Target sequence (a nuclear transport factor 2 family protein from Bacteroidota, possibly a single domain of it): METQVKNQEVESFNEYTAIAEALQPYLDAARTGNGSGMRSVWFDHAHIVGSLDGNFINVDAQAFANFIDEVGGSPNVQARIVSIDYAGRAASARVEFLDWGGVRYTDFFVLYKQDGQWKISGKVYDSHDRN

Starting binder sequence (a 93-residue minibinder): MTPEEIIERLIELFASGTAVANQEESLRLNRELYAKSLPRAKTEEVKSELTYATSAIVRFFFIPEFGEPENKDELAAKIVEALQALRDARRRN

Folding the sequences together gives this model.
Amino acid sequence: METQVKNQEVESFNEYTAIAEALQPYLDAARTGNGSGMRSVWFDHAHIVGSLDGNFINVDAQAFANFIDEVGGSPNVQARIVSIDYAGRAASARVEFLDWGGVRYTDFFVLYKQDGQWKISGKVYDSHDRN
Amino acid sequence: MTPEEIIERLIELFASGTAVANQEESLRLNRELYAKSLPRAKTEEVKSELTYATSAIVRFFFIPEFGEPENKDELAAKIVEALQALRDARRRN
Repeated sequence: METQVKNQEVESFNEYTAIAEALQPYLDAARTGNGSGMRSVWFDHAHIVGSLDGNFINVDAQAFANFIDEVGGSPNVQARIVSIDYAGRAASARVEFLDWGGVRYTDFFVLYKQDGQWKISGKVYDSHDRN
Repeated sequence: MTPEEIIERLIELFASGTAVANQEESLRLNRELYAKSLPRAKTEEVKSELTYATSAIVRFFFIPEFGEPENKDELAAKIVEALQALRDARRRN
């Protein structure tokens, strides 16, 4: 039985949950290597800027999804959503990764809620050495 | 090819500086190495060395699509070291 309870506390709780759920296919793709399966959580325009192996990275979401497909899964990857913040239809999130292909990452996401769905508009990240 | 033969061929390609000229072969062998080796990795050490080496190889070929690479020779040398570490870890398994 599904209860439709609407109040400020339930609405706020549901919003944080929805943002975390929007990120989950991306987090799963790190473990499974299924980049094509997480493509839809990004806007078509979505873009990624960051660093990888000491190089500046500037790519669109499709190229990133293709990269994940080629890398394959990282069975021991650990991901933690460190923070989620939102106001109205705008949100940000920080995710920390350990052991994604042996590398540690810090990802900052920006998201927008369109037609009732949170989707990723962009990511800025840094990669850290293996040690 | 066996995983061992694949590792030795990939070491040759990256150590000789010919991996870019042989990109299709390098990526195909890398995918085969990953697919054959991951299900059989019995220790965390082997899993870690395998995923690090195979992901580094993918990064090597995809960085030019992401931006302007400045350190290709350094990356190739690190890939050789990673493949050697994988080989050593497999021997300890």

The target site includes hydrophobic residues in strands (L52, I57, V59) and in a helix (F67, V71), the charged residues D53, E70 and R130, and loops at G72–N76 and G101–G102. The binder faces it mainly with helix 3, supported by helix 2, helix 4 and the loop before helix 4. All structures and binding effects described here are computed, and none has been measured. Each trial mutates the template, meaning the best design so far.

## Trial 1: R59S

Binder R59, in helix 3, packs against target L52, D53 and F67 and forms a salt bridge with D53. R59S is predicted to be a strongly affinity-reducing change, and the template is kept. The variant cannot be placed on the target with confidence. Serine lacks both the charge and the long aliphatic stem of arginine, so it probably fills neither role.

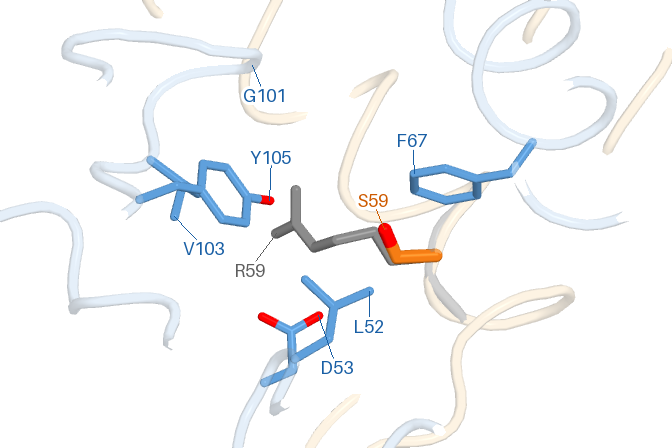
R59S overlaid on the template's pose near target L52, D53 and F67, with the old side chain gray, the new one orange and target residues blue. These views use one predicted model apiece and draw its polar contacts as dashes; the text goes by what most predictions agree on, which may be fewer bonds.

## Trial 2: Y34R

Binder Y34, in helix 2, lies against target G72 and G73 and hydrogen-bonds to the G73 backbone. For predicted binding, Y34R is beneficial, and the variant becomes the template.

R34 retains the hydrogen bond and the packing on G72. Binder T51 now rests on target G101, while binder S55 loses its hydrogen bond to that residue's backbone. A flexible hydrogen-bond donor may suit this exposed loop backbone, although the contacts change too little to establish the cause.

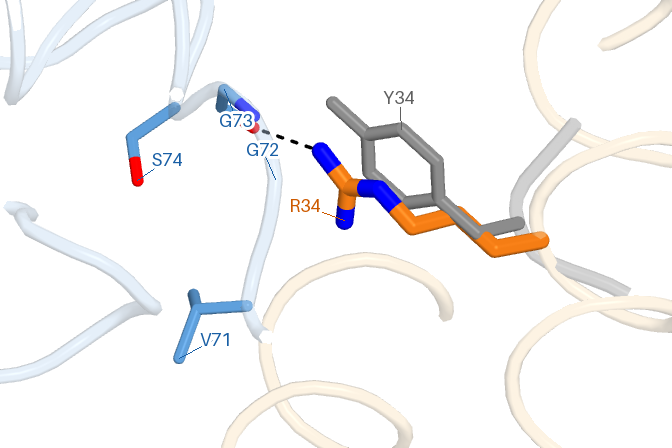
Y34R beside target V71, G72, G73 and S74.

## Trial 3: Y52Q

Binder Y52, in helix 3, packs against target G102 and R130. Y52Q ranks below the template in the predictions and is set aside.

Q52 still touches G102 and hydrogen-bonds to R130, and binder R59 gains a hydrogen bond to the target G101 backbone. However, the salt bridge from binder E49 to R130 disappears, as does the T51 contact with G101. The tyrosine ring may hold R130 where E49 can reach it.

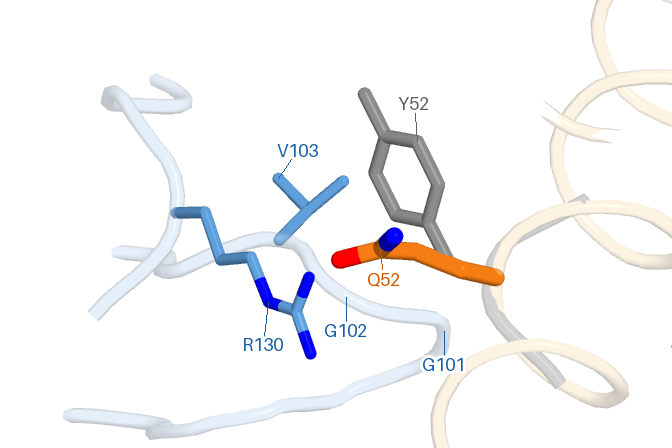
Y52Q with target G101, G102, V103 and R130.

## Trial 4: R59N

This mutation replaces binder R59, which spans target L52, D53 and F67, with asparagine. Modelled target engagement is greatly reduced, so the template stands.

N59 touches L52 and hydrogen-bonds to D53, but loses the salt bridge and the F67 contact. The backbone of binder E70 also releases target N55. Together with R59S, this suggests that a short, neutral polar residue cannot replace the reach and charge of arginine.

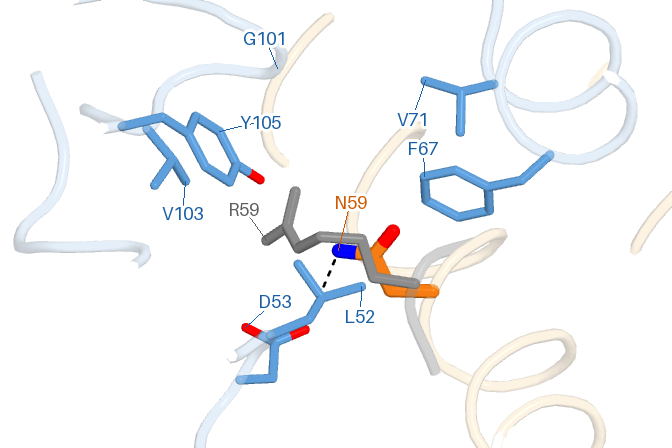
R59N among target L52, D53, F67 and neighboring residues.

## Trial 5: E49K, S55Y and E65R

All three mutations lie in binder helix 3, where E49 pairs with target R130, S55 rests on target G101 and E65 grazes target N58. The model estimates that the combination sharply diminishes binding, and it is dropped.

Y55 reaches target F67, V71, W100 and G101 and makes new hydrogen bonds, but K49 and R65 have no lasting contacts. Binder E70, N71 and L75 lose interactions around target D53 and N55. Charge reversal beside R130 or displacement by the bulky tyrosine could each be responsible.

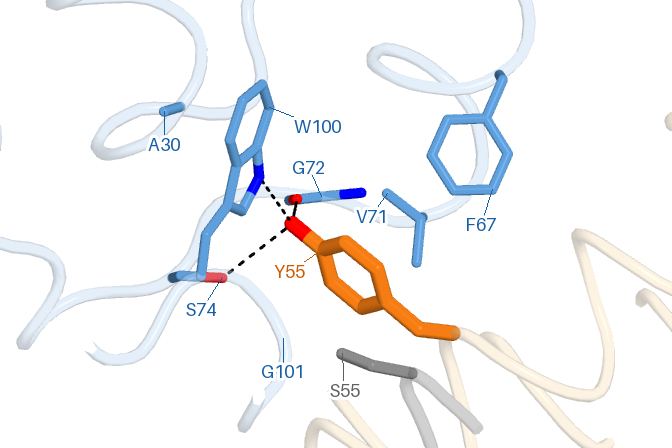
S55Y with target F67, V71, G72, S74, W100 and G101.

## Trial 6: F66Q

Binder F66, in helix 3, only brushes target F56 in the template. F66Q is predicted to enhance affinity and is carried forward.

Q66 makes no persistent target contact, and the backbone hydrogen bond from binder E70 to target N55 is lost. However, binder F62, one helical turn away, now packs on target L52, I57 and V59 as well as F67. Removing the neighboring ring plausibly lets F62 settle into this hydrophobic patch.

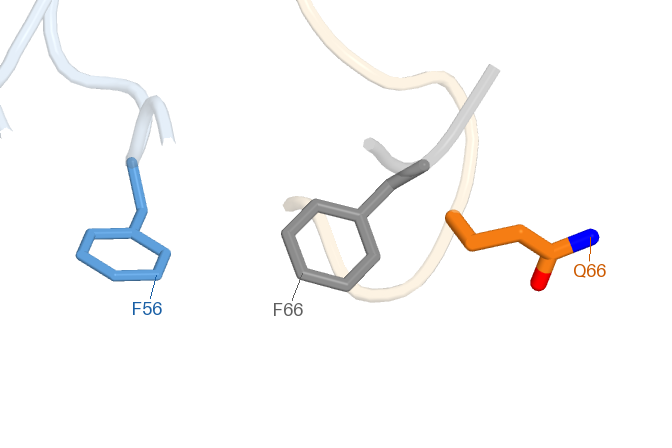
F66Q near target F56.

## Trial 7: K47Q

Binder K47, in helix 3, packs against target P75. As far as predicted binding goes, K47Q is neutral, and the template is unchanged.

Q47 keeps the P75 contact and hydrogen-bonds to target N76, while binder E44 loses its own bond to N76. One hydrogen bond appears simply to replace another.

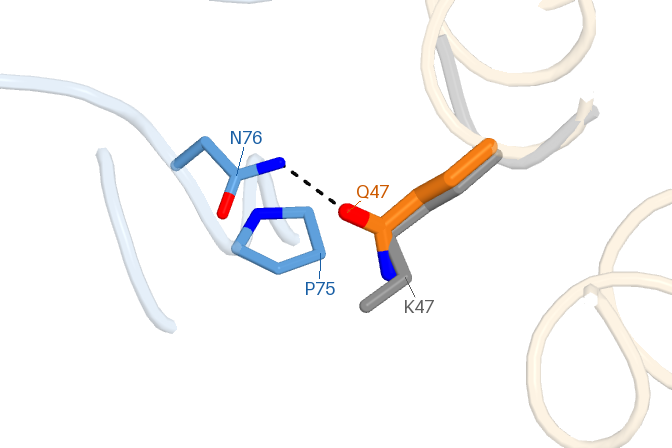
K47Q beside target P75 and N76.

## Trial 8: E49Y

Binder E49, in helix 3, forms a salt bridge with target R130. The computed ranking puts E49Y far below the template, which is retained.

No reliable binding pose emerges. Tyrosine removes the negative charge and adds bulk, and either could disturb the arrangement around R130.

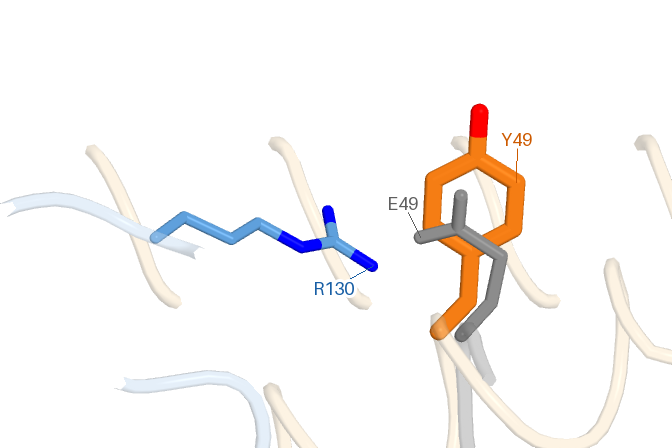
E49Y overlaid on the template's pose near target R130.

## Trial 9: F62I

Binder F62, in helix 3, covers target L52, I57, V59 and F67. With F62I, predicted engagement of the target is reduced, and the mutation is not kept.

I62 touches only F67. The shorter, β-branched side chain remains hydrophobic but apparently cannot reach the strand residues.

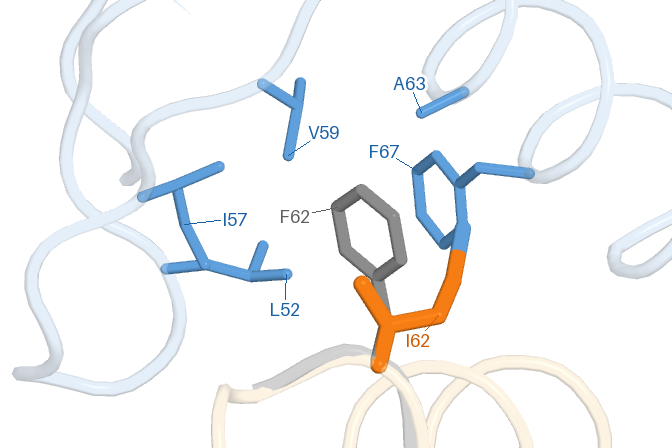
F62I facing target L52, I57, V59, A63 and F67.

## Trial 10: F62L

Here leucine replaces the same binder ring, which contacts target L52, I57, V59 and F67. The model estimates that F62L diminishes binding, so F62 stays.

Leucine likewise retains only the F67 contact. Because both aliphatic isomers lose the same partners, the size and flat shape of phenylalanine probably matter more than the position of the branch.

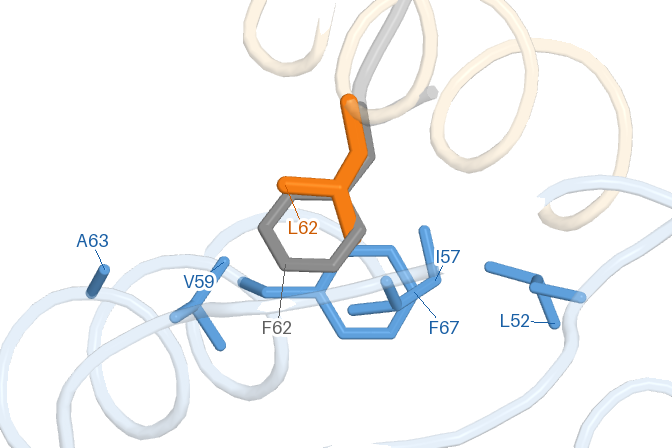
F62L facing target L52, I57, V59, A63 and F67.

## Trial 11: V58L

Binder V58, in helix 3, sits against F67, E70 and V71 of the target helix. V58L is expected to reduce affinity substantially and is discarded.

L58 keeps E70 and V71 but loses F67. Binder R59 also leaves F67, and binder R31 loses its packing and salt bridge with target E70. The longer side chain probably wedges apart two closely fitted surfaces.

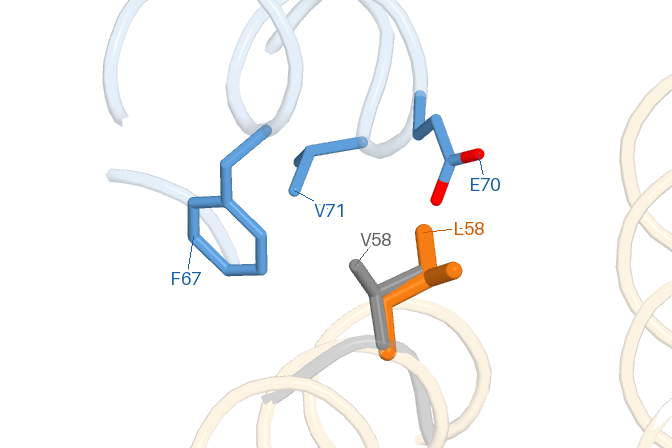
V58L against target F67, E70 and V71.

## Trial 12: E68R

Binder E68, in the loop after helix 3, has no stable target contact. E68R is neutral for modelled binding, and the template remains.

R68 finds no regular partner either, which likely explains why the charge reversal is tolerated.

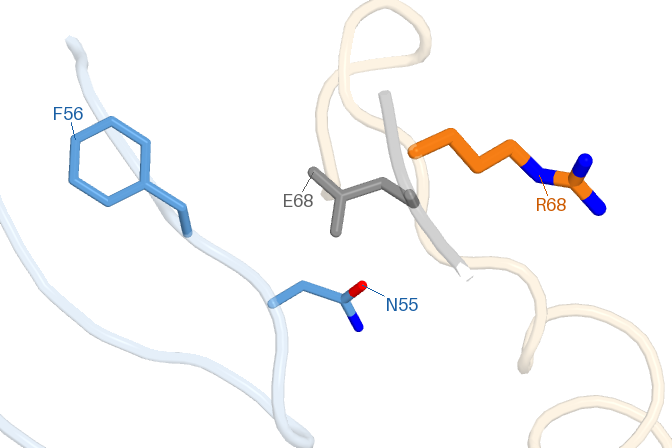
E68R near target N55 and F56.

## Trial 13: Y52W, E68N and L75K

Binder Y52 packs on target G102 and R130, binder E68 has no steady partner, and binder L75, in helix 4, packs on target D53. The triple variant is predicted to bind less well than the template and is not adopted.

W52 preserves the tyrosine's contacts, and N68 just reaches target N55. K75 still packs on D53 and hydrogen-bonds to its backbone and to N55, while binder N71 loses its bond to N55. These contacts do not clearly explain the decline or single out a mutation.

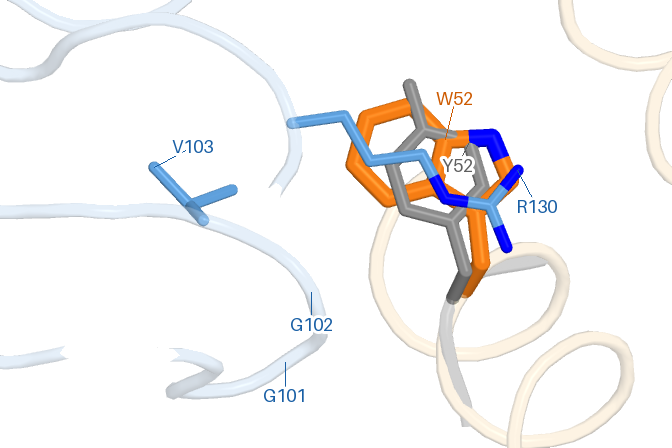
Y52W with target G101, G102, V103 and R130.

## Trial 14: K47Q, T51V and P64V

In binder helix 3, K47 packs on target P75, T51 lightly touches target G73, P75 and G101, and P64 skims target F56 and I57. Predicted target engagement improves, and all three mutations enter the template.

Q47 again takes over the N76 hydrogen bond from binder E44. V51 packs on G101, and V64 makes no sustained contact. Since K47Q alone is neutral, the gain probably involves the other mutations, though neither is isolated. Valine may fit the glycine loop better than threonine, and removing proline may relax the helix.

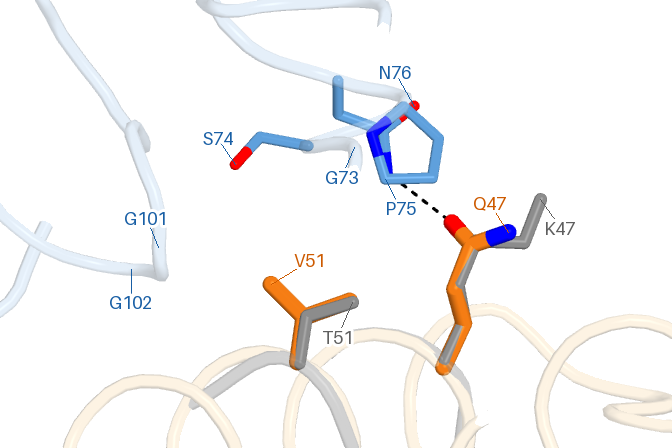
T51V and K47Q with target G73, S74, P75, N76, G101 and G102.

## Trial 15: R34M, E49K and L75F

Binder R34 packs on target G72 and bonds to the G73 backbone, binder E49 pairs with target R130, and binder L75 rests on target D53. The model estimates that these mutations together diminish binding, so none is kept.

M34 only grazes target E70 and V71, K49 has no lasting partner, and F75 still packs on D53. Binder S55 regains its hydrogen bond to the target G101 backbone. Losing the polar contacts at positions 34 and 49 is a likely cause, but their shares cannot be separated.

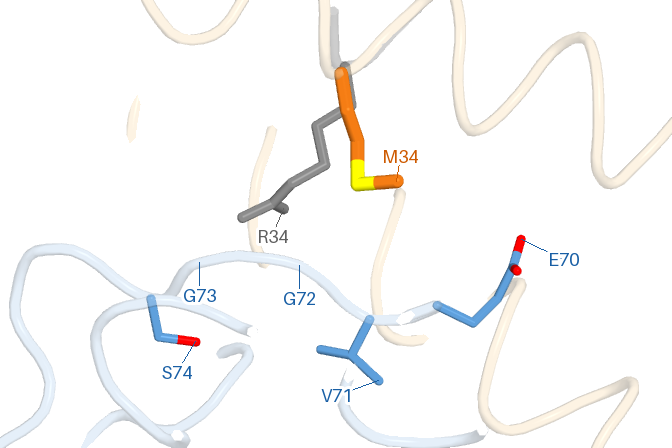
R34M near target E70, V71, G72, G73 and S74.

## Trial 16: R34K, Y52R and I63S

Binder R34 engages target G72 and G73, binder Y52 packs on target G102 and R130, and binder I63, in helix 3, packs on target L52, D53 and N55. The combination is predicted to reduce affinity, and the template is kept.

K34 hydrogen-bonds to the target V71 and G73 backbone. R52 brings a positive charge close to R130, whose salt bridge with binder E49 is lost. S63 makes only slight contacts, and binder V51 shifts from target G101 to S74. Repulsion and lost packing are both plausible contributors.

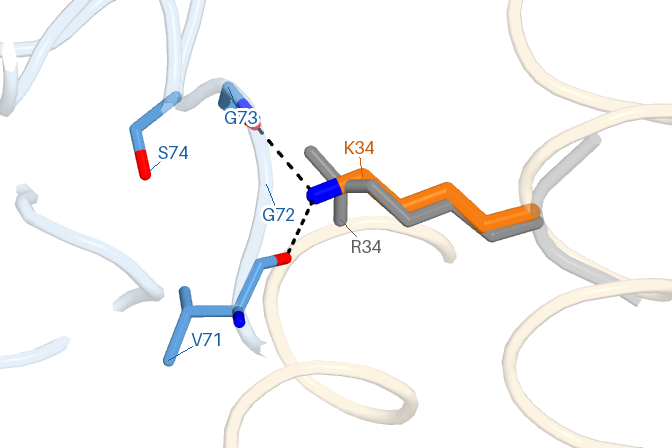
R34K beside target V71, G72, G73 and S74.

## Final design and target preferences

The best design is that of trial 14, carrying Y34R, K47Q, T51V, P64V and F66Q. It is predicted to bind far better than the starting binder, with a confidently modelled interface.

Final sequence: MTPEEIIERLIELFASGTAVANQEESLRLNRELRAKSLPRAKTEEVQSELVYATSAIVRFFFIVEQGEPENKDELAAKIVEALQALRDARRRN

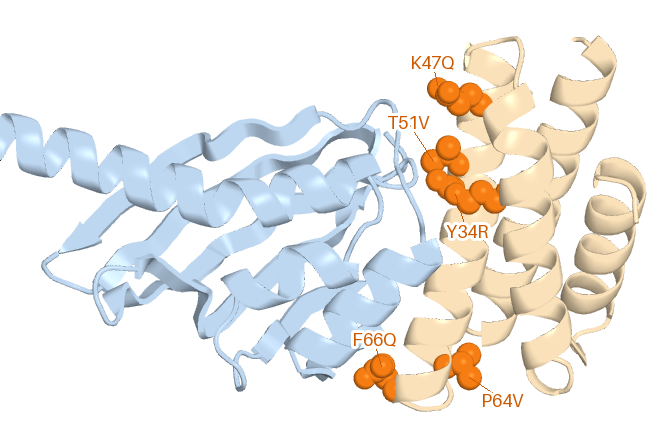
The final complex, with the target pale blue, the binder pale orange and side chains that differ from the start as orange spheres.

The predictions favor a binder whose helix 3 presents phenylalanine at 62 to target L52, I57, V59 and F67, a compact valine at 58 to the target helix, and arginine at 59 to target D53. Near target R130, they favor glutamate at binder position 49 and tyrosine at 52. Arginine at 34 suits the target G72–G73 backbone, and glutamine is preferred to phenylalanine at 66. Binder R31, I63, N71 and L75 supply supporting contacts, while Q47, V51 and V64 are favored only as a set.

The changes to avoid, by these predictions, are short polar residues at 59, smaller aliphatic residues at 62, extra length at 58, and substitutions that break the salt bridge to target R130. Added contacts do not reliably raise predicted affinity when they come at the expense of existing ones.